Fitting a helical minibinder to GTP diphosphokinase

This site on GTP diphosphokinase mixes hydrophobic side chains from helices and strands with charged residues and accessible backbone groups. A binder has to cover the nonpolar surface while leaving the polar groups either solvated or hydrogen bonded. Here that job falls to an 84-residue minibinder that faces the target with helices 1 and 3.

Target sequence: MLQRVIKHLSYNLSKHDIAAQITGRIKHPISILYKLYRKGIKLEELTDIFAIRIVVIDEEKCYKALKIVHELYDHEKDKFKNYILNPKPNGYQSLHTIIITEDNYKIEIQIRDYNMHYNAESGDAAHWKYKNSF

Starting binder: NEEENREFLRFLHLVGDKYMAVLRKRGLSTDELRRLVRETEEALNRLVEAEEKGDEDEIEKADSEYQEALERFLEAVYKIIRAQ

The two are predicted to dock like this:
């Protein structure tokens, strides 16, 4: 399922002249267990088990990519987070949205540029990676 | 590490057993879900063995296979959840 969505996103972003690095990942089972056991969140309530990351060249392309993603897939409007406009305290920046596939899988889409991505993977934000891993 | 692997196997069997019971209650076959549990467990074992040997190429391959197996298992679980 993730590879089908990645290919579909890659084709449509390329069609709009948006160069993008697109990768998929499953949430670490330990992070899933933490949410189930310590936070009391049911497995059926989790919306971030399946994730796709889109890395583009700059901030403008982040918003253009988001628009295309929402044209291709329905999404949970109440789950949208603009961490580009409102960064996390550790400096993390990204757009987060939950899309719904045609076969009703929920996927967390994270959209960031190369600078935001470098900071998330190698900078101060990387210290929080373990608990929120992708 | 060994504790993380044990917690993963606990997760895999807890969730697997729950949804196999759901399938049995609906009169549906559990064969596919049982296979996915076994394949995911086997993929983890191969990853652990590769990590113990320190073979970086085999670690990368085993990690990719483990992620794919876990993805298929979770897809099957969510399909059962949505059919409720």
């Amino acid at each position: 399922m993730l590879q089908r969505v990645i290919k579909h996103l890659s084709y449509n972003l390329s069609k709009h002249d948006i160069a993008a690095q697109i990768t998929g990942r499953i949430k670490h089972p330990i992070s899933i267990l933490y949410k189930l056991y310590r936070k009391g969140i049911k497995l059926e309530e989790l919306t971030d088990i399946f994730a796709i990351r889109i890395v583009v060249i700059d901030e403008e392309k982040c918003y253009k990519a988001l628009k295309i993603v929402h044209e291709l897939y329905d999404h949970e409007k109440d789950k949208f987070k603009n961490y580009i406009l409102n960064p996390k305290p550790n400096g993390y920046q990204s757009l987060h949205t939950i899309i719904i596939t045609e076969d009703n899988y929920k996927i967390e889409i994270q959209i960031r540029d190369y600078n935001m991505h470098y900071n998330a993977e190698s900078g101060d934000a990387a210290h929080w990676k373990y608990k929120n891993s992708f | 590490n060994e504790e993380e692997n044990r917690e993963f196997l606990r997760f895999l069997h807890l969730v697997g057993d729950k949804y196999m019971a759901v399938l049995r209650k609906r009169g549906l076959s559990t064969d596919e879900l049982r296979r996915l549990v076994r394949e995911t467990e086997e993929a983890l074992n191969r990853l652990v063995e590769a990590e113990e040997k320190g073979d970086e190429d085999e670690i990368e391959k085993a990690d990719s296979e483990y992620q794919e197996a876990l993805e298929r298992f979770l897809e099957a679980v969510y399909k059962i959840i949505r059919a409720q």

All structures and outcomes are computed, not measured, with each effect judged by comparing how predicted interfaces score. Every swap is made in the binder, and each variant is compared with the parent, meaning the best design up to that point.

L74Y is predicted to be damaging. In the starting binder, Leu74 on helix 3 rests against target Phe50, and with tyrosine there the model cannot place the binder reliably. A larger ring with a polar tip may fit this hydrophobic spot poorly. Leucine stays.

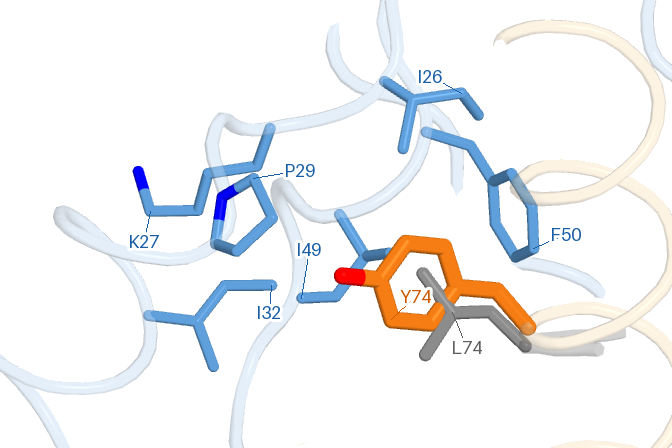
L74Y, with the old side chain in gray, the new one in orange and target residues, including Ile26, Ile32 and Phe50, in blue. In every panel, a dashed line is a polar contact in that particular model; a bond that most other predictions lack is treated as absent in the text.

With Y19A, the design is less likely to bind, by the model. Tyr19 on binder helix 1 only grazes target Leu43 and Glu44, yet the alanine variant has no dependable docking arrangement. Such light contacts do not explain the loss, and the parent is unchanged.

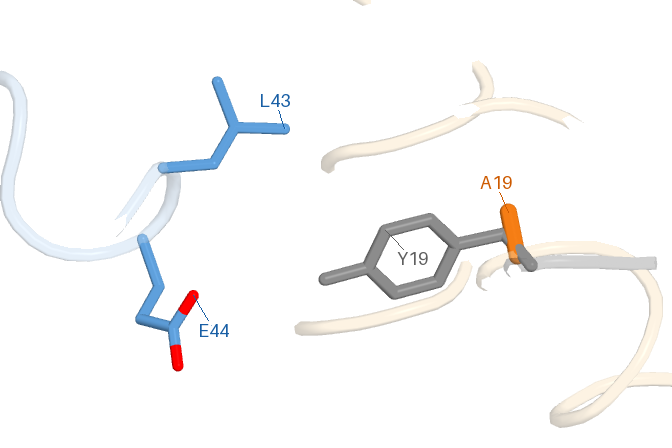
Y19A near target Leu43 and Glu44, with the variant laid onto the parent's pose.

The pair F8M and E75D is inferior by the score. Binder Phe8, on helix 1, touches target Pro29. Binder Glu75, on helix 3, lies against target Met1, Phe50 and Tyr105 and hydrogen bonds to the Met1 backbone. The variant's placement is uncertain, and either the missing ring or the shorter acidic side chain could be responsible. Neither swap is kept.

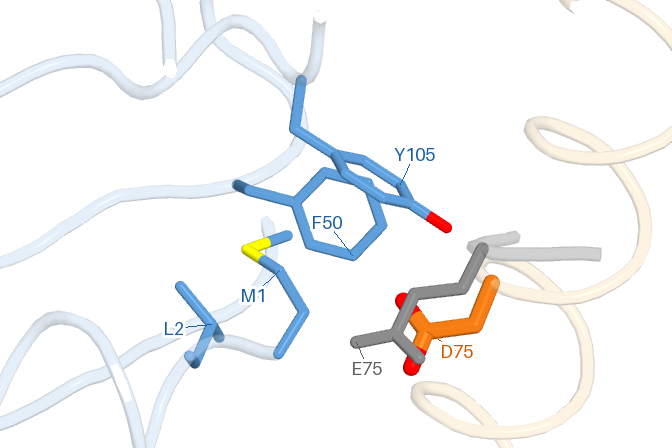
E75D beside target Met1, Phe50 and Tyr105.

Y66Q together with L74A is expected to give a weaker binder. On helix 3, Tyr66 brushes target Pro29 while Leu74 meets target Phe50, and the model finds no convincing complex once both are replaced. Alanine may leave a hydrophobic gap, though the Tyr66 swap could also contribute. The starting design remains the parent.

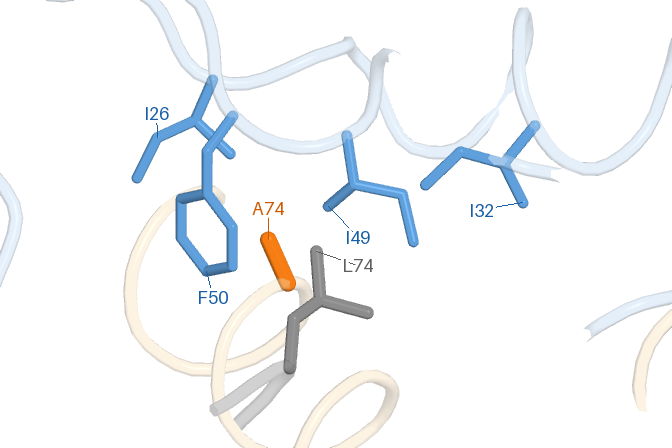
L74A among target Ile26, Ile32, Ile49 and Phe50.

L12I is predicted to be tolerated, scoring about level with the parent. Neither isomer makes steady contact with the target from this helix 1 position, which is probably why it matters so little. Some contacts of binder Arg82 rearrange, with its hydrogen bond moving from the backbone of target Asp103 to that of Asn104. The swap is not carried forward.

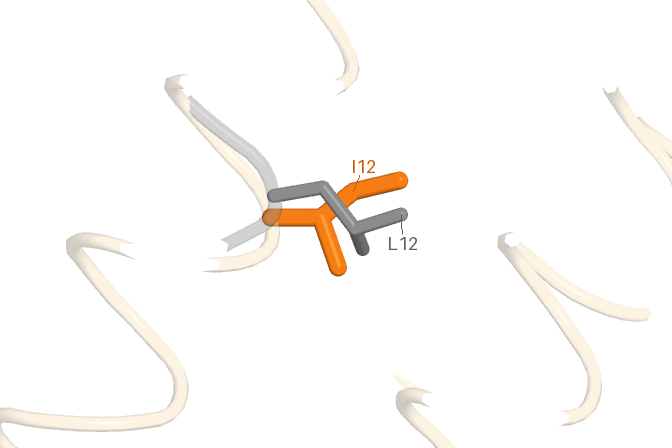
L12I, with no target residue close enough to be drawn.

F8W with E71F leaves the design about as likely to bind, by the model. Binder Trp8 reaches beyond target Pro29 to Ile30 and Leu33. On helix 3, Phe71 keeps the glutamate's contacts with target Leu2 and Ile26 and adds Phe50, but gives up a hydrogen bond to the Leu2 backbone. The binder shifts, and its Glu75 loses the bond to target Met1. Added nonpolar contact may simply offset the lost hydrogen bonds, and the parent stands.

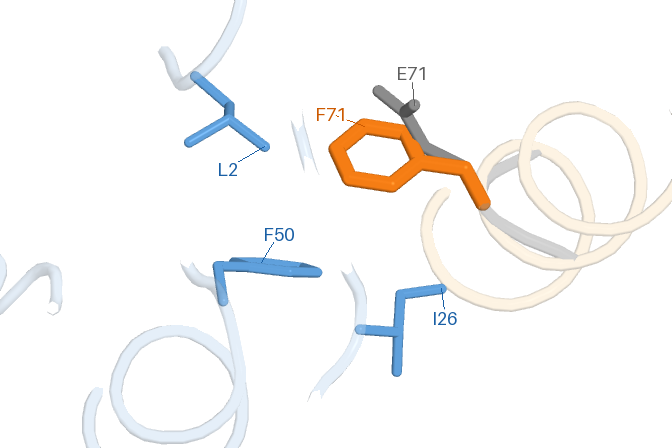
E71F near target Leu2, Ile26 and Phe50, with the old binder laid onto the new pose.

E75I is expected to make a much stronger binder. Isoleucine sits against the same target residues as the glutamate, Met1, Phe50 and Tyr105, without its hydrogen bonds. The likely benefit is that a largely nonpolar patch is now covered without the cost of stripping water from a carboxylate. Meanwhile, binder Glu71 picks up a hydrogen bond to the target's Met1 backbone, and binder Gln67 gains one to the target's Ile26 backbone. This variant becomes the parent.

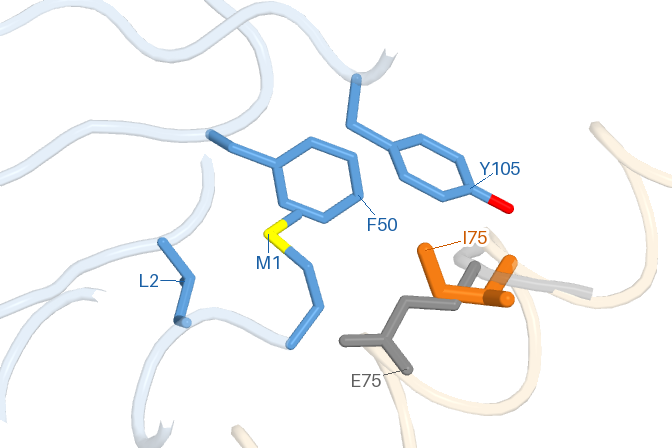
E75I beside target Met1, Leu2, Phe50 and Tyr105.

F11L is predicted to be advantageous. Phe11 on binder helix 1 contacts target Pro29, Ile32 and Leu33, whereas leucine meets Leu33 and Tyr34. The binder shifts, bringing its Phe8 onto target Ile30 and Leu33 and its Val15 onto Leu33, although some contacts go, including that of binder Leu74 with target Phe50. The smaller side chain may let the two helical surfaces settle together more comfortably. The parent now carries F11L and E75I.

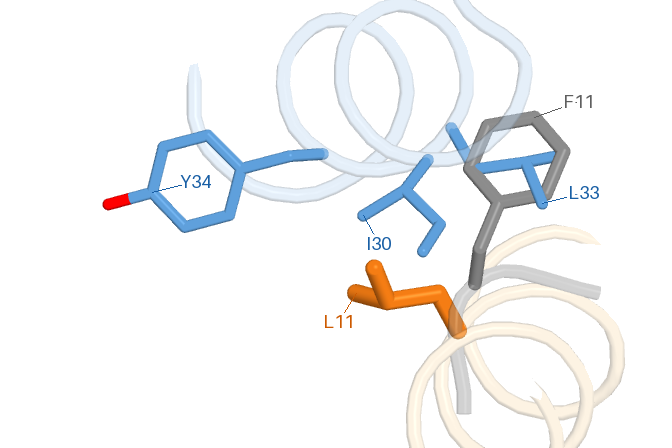
F11L against target Ile30, Leu33 and Tyr34, with the old binder laid onto the new pose.

Combining I81F and R82Y makes no real difference to the score. In the parent, both positions at the end of helix 3 only skim the target. Phe81 comes to rest on target Gly40, while Tyr82 hardly reaches target Ile41. Elsewhere, binder Leu74 and Tyr78 lose touch with target Ile26 and Tyr105, respectively. Aromatic bulk at this edge seems to offer no net gain, and it is not kept.

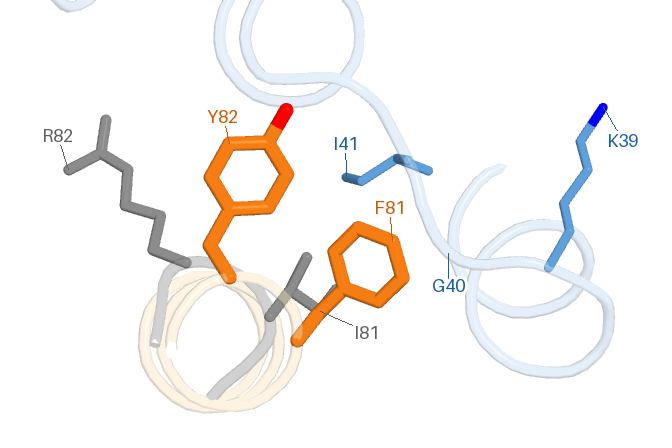
I81F and R82Y near target Lys39, Gly40 and Ile41, with the old binder laid onto the new pose.

A variant with L70N and R82P is far less likely to bind, by the model. Binder Leu70 had covered target Ile26, Arg82 had made only glancing contacts, and no reliable complex emerges after the swaps. Asparagine puts a polar amide against a hydrophobic partner, and proline can disrupt the end of helix 3. Their effects cannot be separated, and both are dropped.

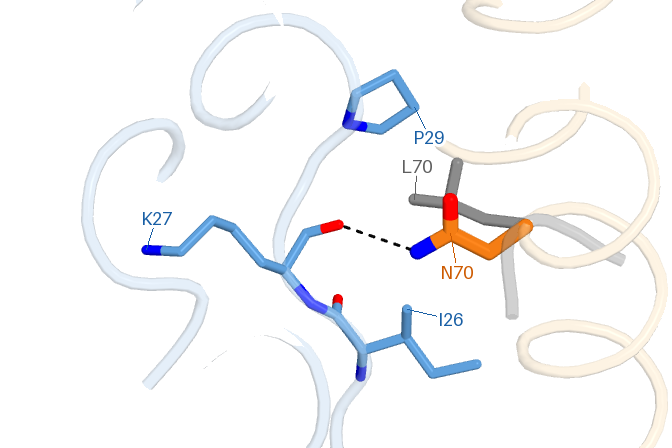
L70N beside target Ile26, Lys27 and Pro29.

V15S is predicted to be severely damaging. Val15 on binder helix 1 nestles among target Leu33, Leu36 and Tyr37, and the serine variant cannot be docked with confidence. A small hydroxyl side chain probably leaves that nonpolar cluster poorly covered. Because this is a single swap, the loss traces to position 15, and valine stays.

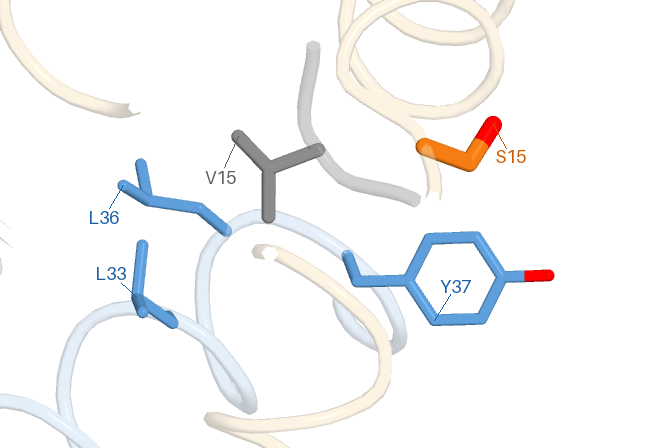
V15S near target Leu33, Leu36 and Tyr37, with the variant laid onto the parent's pose.

E71F, now tried alone, is inferior by the score. Binder Glu71 touches target Met1 and Leu2 and hydrogen bonds to the backbone of both. Phenylalanine contacts target Leu2 and Phe50 but cannot replace those bonds, and binder Tyr78 also loses target Tyr105. The earlier level result came with F8W and a different parent, so the cost may have been masked or may depend on context. Glutamate is retained.

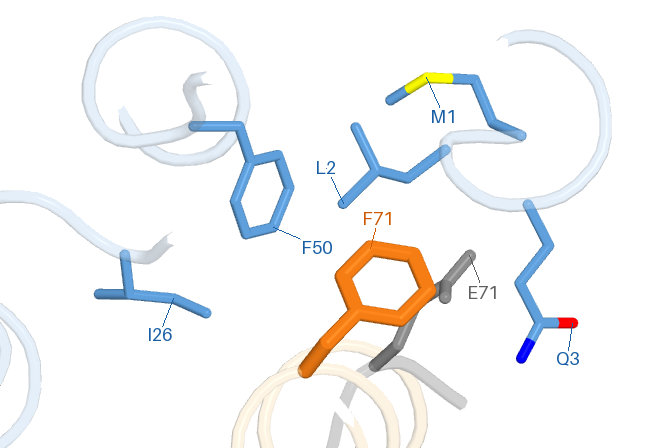
E71F among target Met1, Leu2, Ile26 and Phe50.

Q67L plus R82I is expected to bind about as well as the parent. On helix 3, Gln67 lies along target Arg25 and hydrogen bonds to the Ile26 backbone. Leucine trades that bond for broader contact across target Gly24, Arg25 and Ile26, while binder Ile82 finds no steady partner where arginine had only light contact. The trade may be roughly even, and the parent does not change.

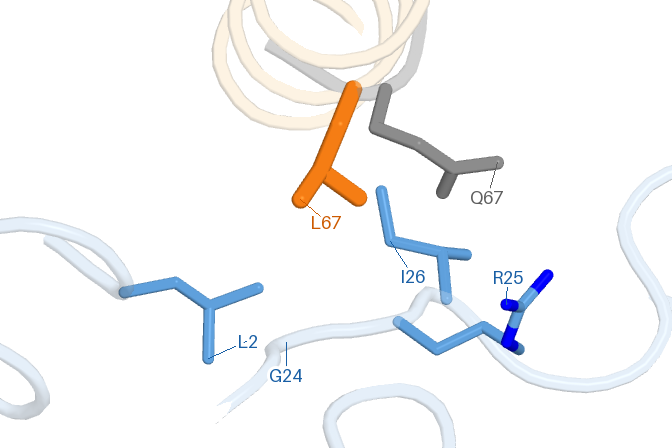
Q67L beside target Gly24, Arg25 and Ile26.

F8S with Y78I is superior by the score. Binder Ser8 gives up most of the phenylalanine's contact with target Pro29, Ile30 and Leu33. On helix 3, Ile78 keeps the tyrosine's contacts with target Leu46 and Tyr105 and exchanges Leu43 for Phe50. Helix 1 gains elsewhere: Glu7 meets target Ile30, Tyr19 meets target Leu36, and Lys18 hydrogen bonds to the backbone of target Arg38. Removing bulk may allow closer seating, but neither swap can be credited alone. Both pass into the parent.

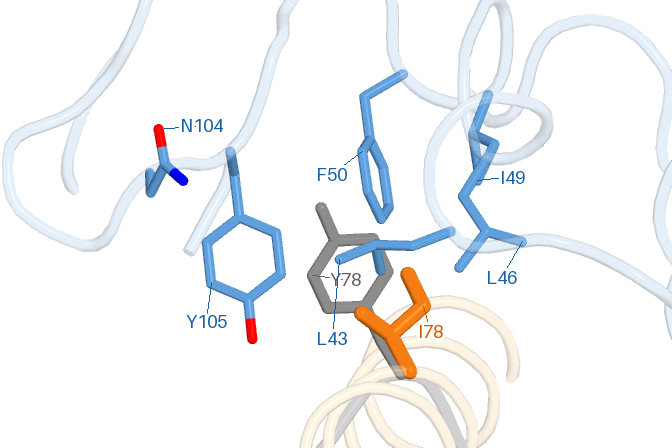
Y78I among target Leu43, Leu46, Phe50 and Tyr105.

K18L and Q67K together are expected to give a far weaker binder. Lys18 on binder helix 1 hydrogen bonds to the backbone of target Leu36, Tyr37 and Arg38, where a helix runs into a loop and free carbonyls would suit an ammonium group. Leucine touches target Tyr37 and Lys39 but makes none of those bonds. Binder Lys67 loses the glutamine's bond to target Ile26, and the salt bridge from binder Asp63 to target Arg25 disappears, perhaps because another positive charge is now nearby. Either change could drive the loss, and neither is kept.

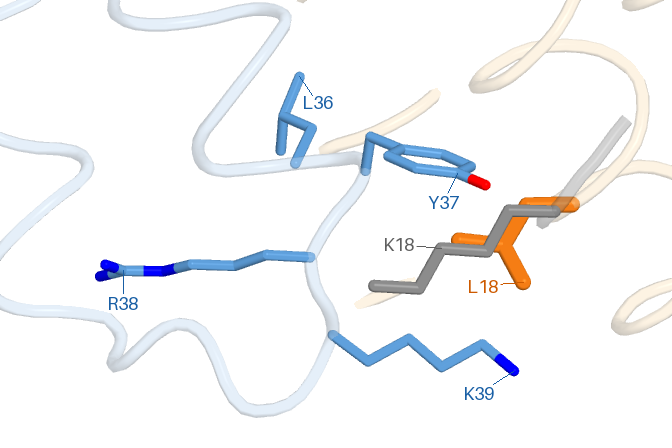
K18L beside target Leu36, Tyr37, Arg38 and Lys39.

Pairing L11P with Q67R is predicted to be highly damaging. Binder Leu11 had rested on target Ile30, Leu33 and Tyr34, and binder Gln67 had engaged target Arg25 and Ile26. The variant has no trustworthy bound position. Proline probably distorts helix 1, and the new arginine may be repelled by target Arg25, though the pair does not reveal which matters more. The parent is retained.

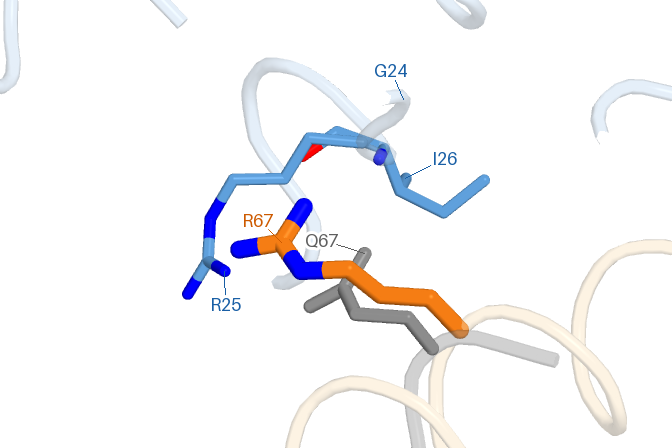
Q67R near target Gly24, Arg25 and Ile26, with the variant laid onto the parent's pose.

K79F makes the design less likely to bind, by the model. Lys79 on binder helix 3 only brushes target Tyr105, and phenylalanine makes no lasting target contact. The hydrogen bond from binder Lys18 to target Arg38 is also lost, but the local contacts offer no clear explanation. Lysine stays.

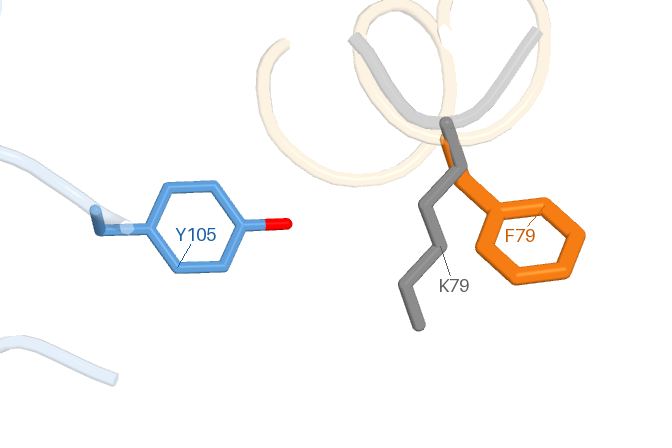
K79F near target Tyr105.

The best design overall carries F8S, F11L, E75I and Y78I. It is far superior to the start by the score, and its interface is predicted with confidence.

Final binder: NEEENRESLRLLHLVGDKYMAVLRKRGLSTDELRRLVRETEEALNRLVEAEEKGDEDEIEKADSEYQEALERFLIAVIKIIRAQ

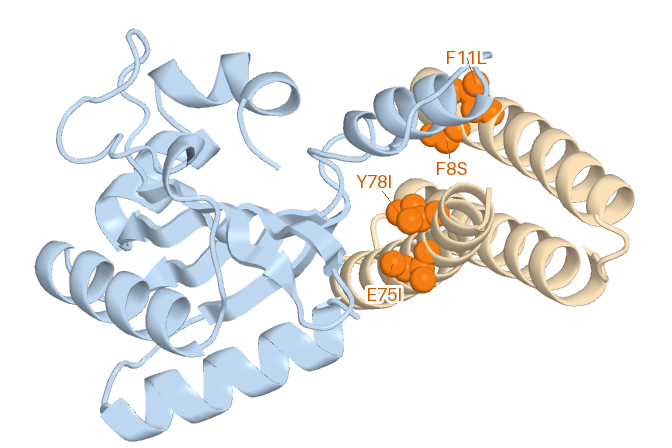
The whole final complex, with the target in pale blue, the binder in pale orange and the side chains that differ from the start as orange spheres.

For this target, the predictions favor a core of medium-sized aliphatic side chains. On binder helix 1, Leu11 and Val15 cover the target helix from Ile30 to Tyr37. On helix 3, Leu70 and Leu74 gather around target Ile26, while Ile75 and Ile78 cover target Phe50 and Tyr105. The clearest preferences are isoleucine over glutamate at 75, valine over serine at 15, leucine over phenylalanine at 11 and leucine over tyrosine at 74. The evidence for positions 70 and 78 comes only from paired swaps.

Around that core, the model favors polar side chains that reach the target's backbone. Binder Glu71 bonds to target Met1 and Leu2, and binder Lys18, tested only in a pair, bonds to target Leu36 through Arg38. Binder Tyr19, which ends up bonded to the backbone of target Leu36, is also worth keeping. In the combinations tried, binder position 67 accepts glutamine or leucine, and positions 8, 81 and 82 allow some variety.

The predictions argue against small polar or acidic residues in the hydrophobic core, and against adding aromatic rings just for more surface, which brings no gain in any variant here. Proline in the binding helices and positive charge at binder position 67 also look best avoided, although each appears only alongside another swap.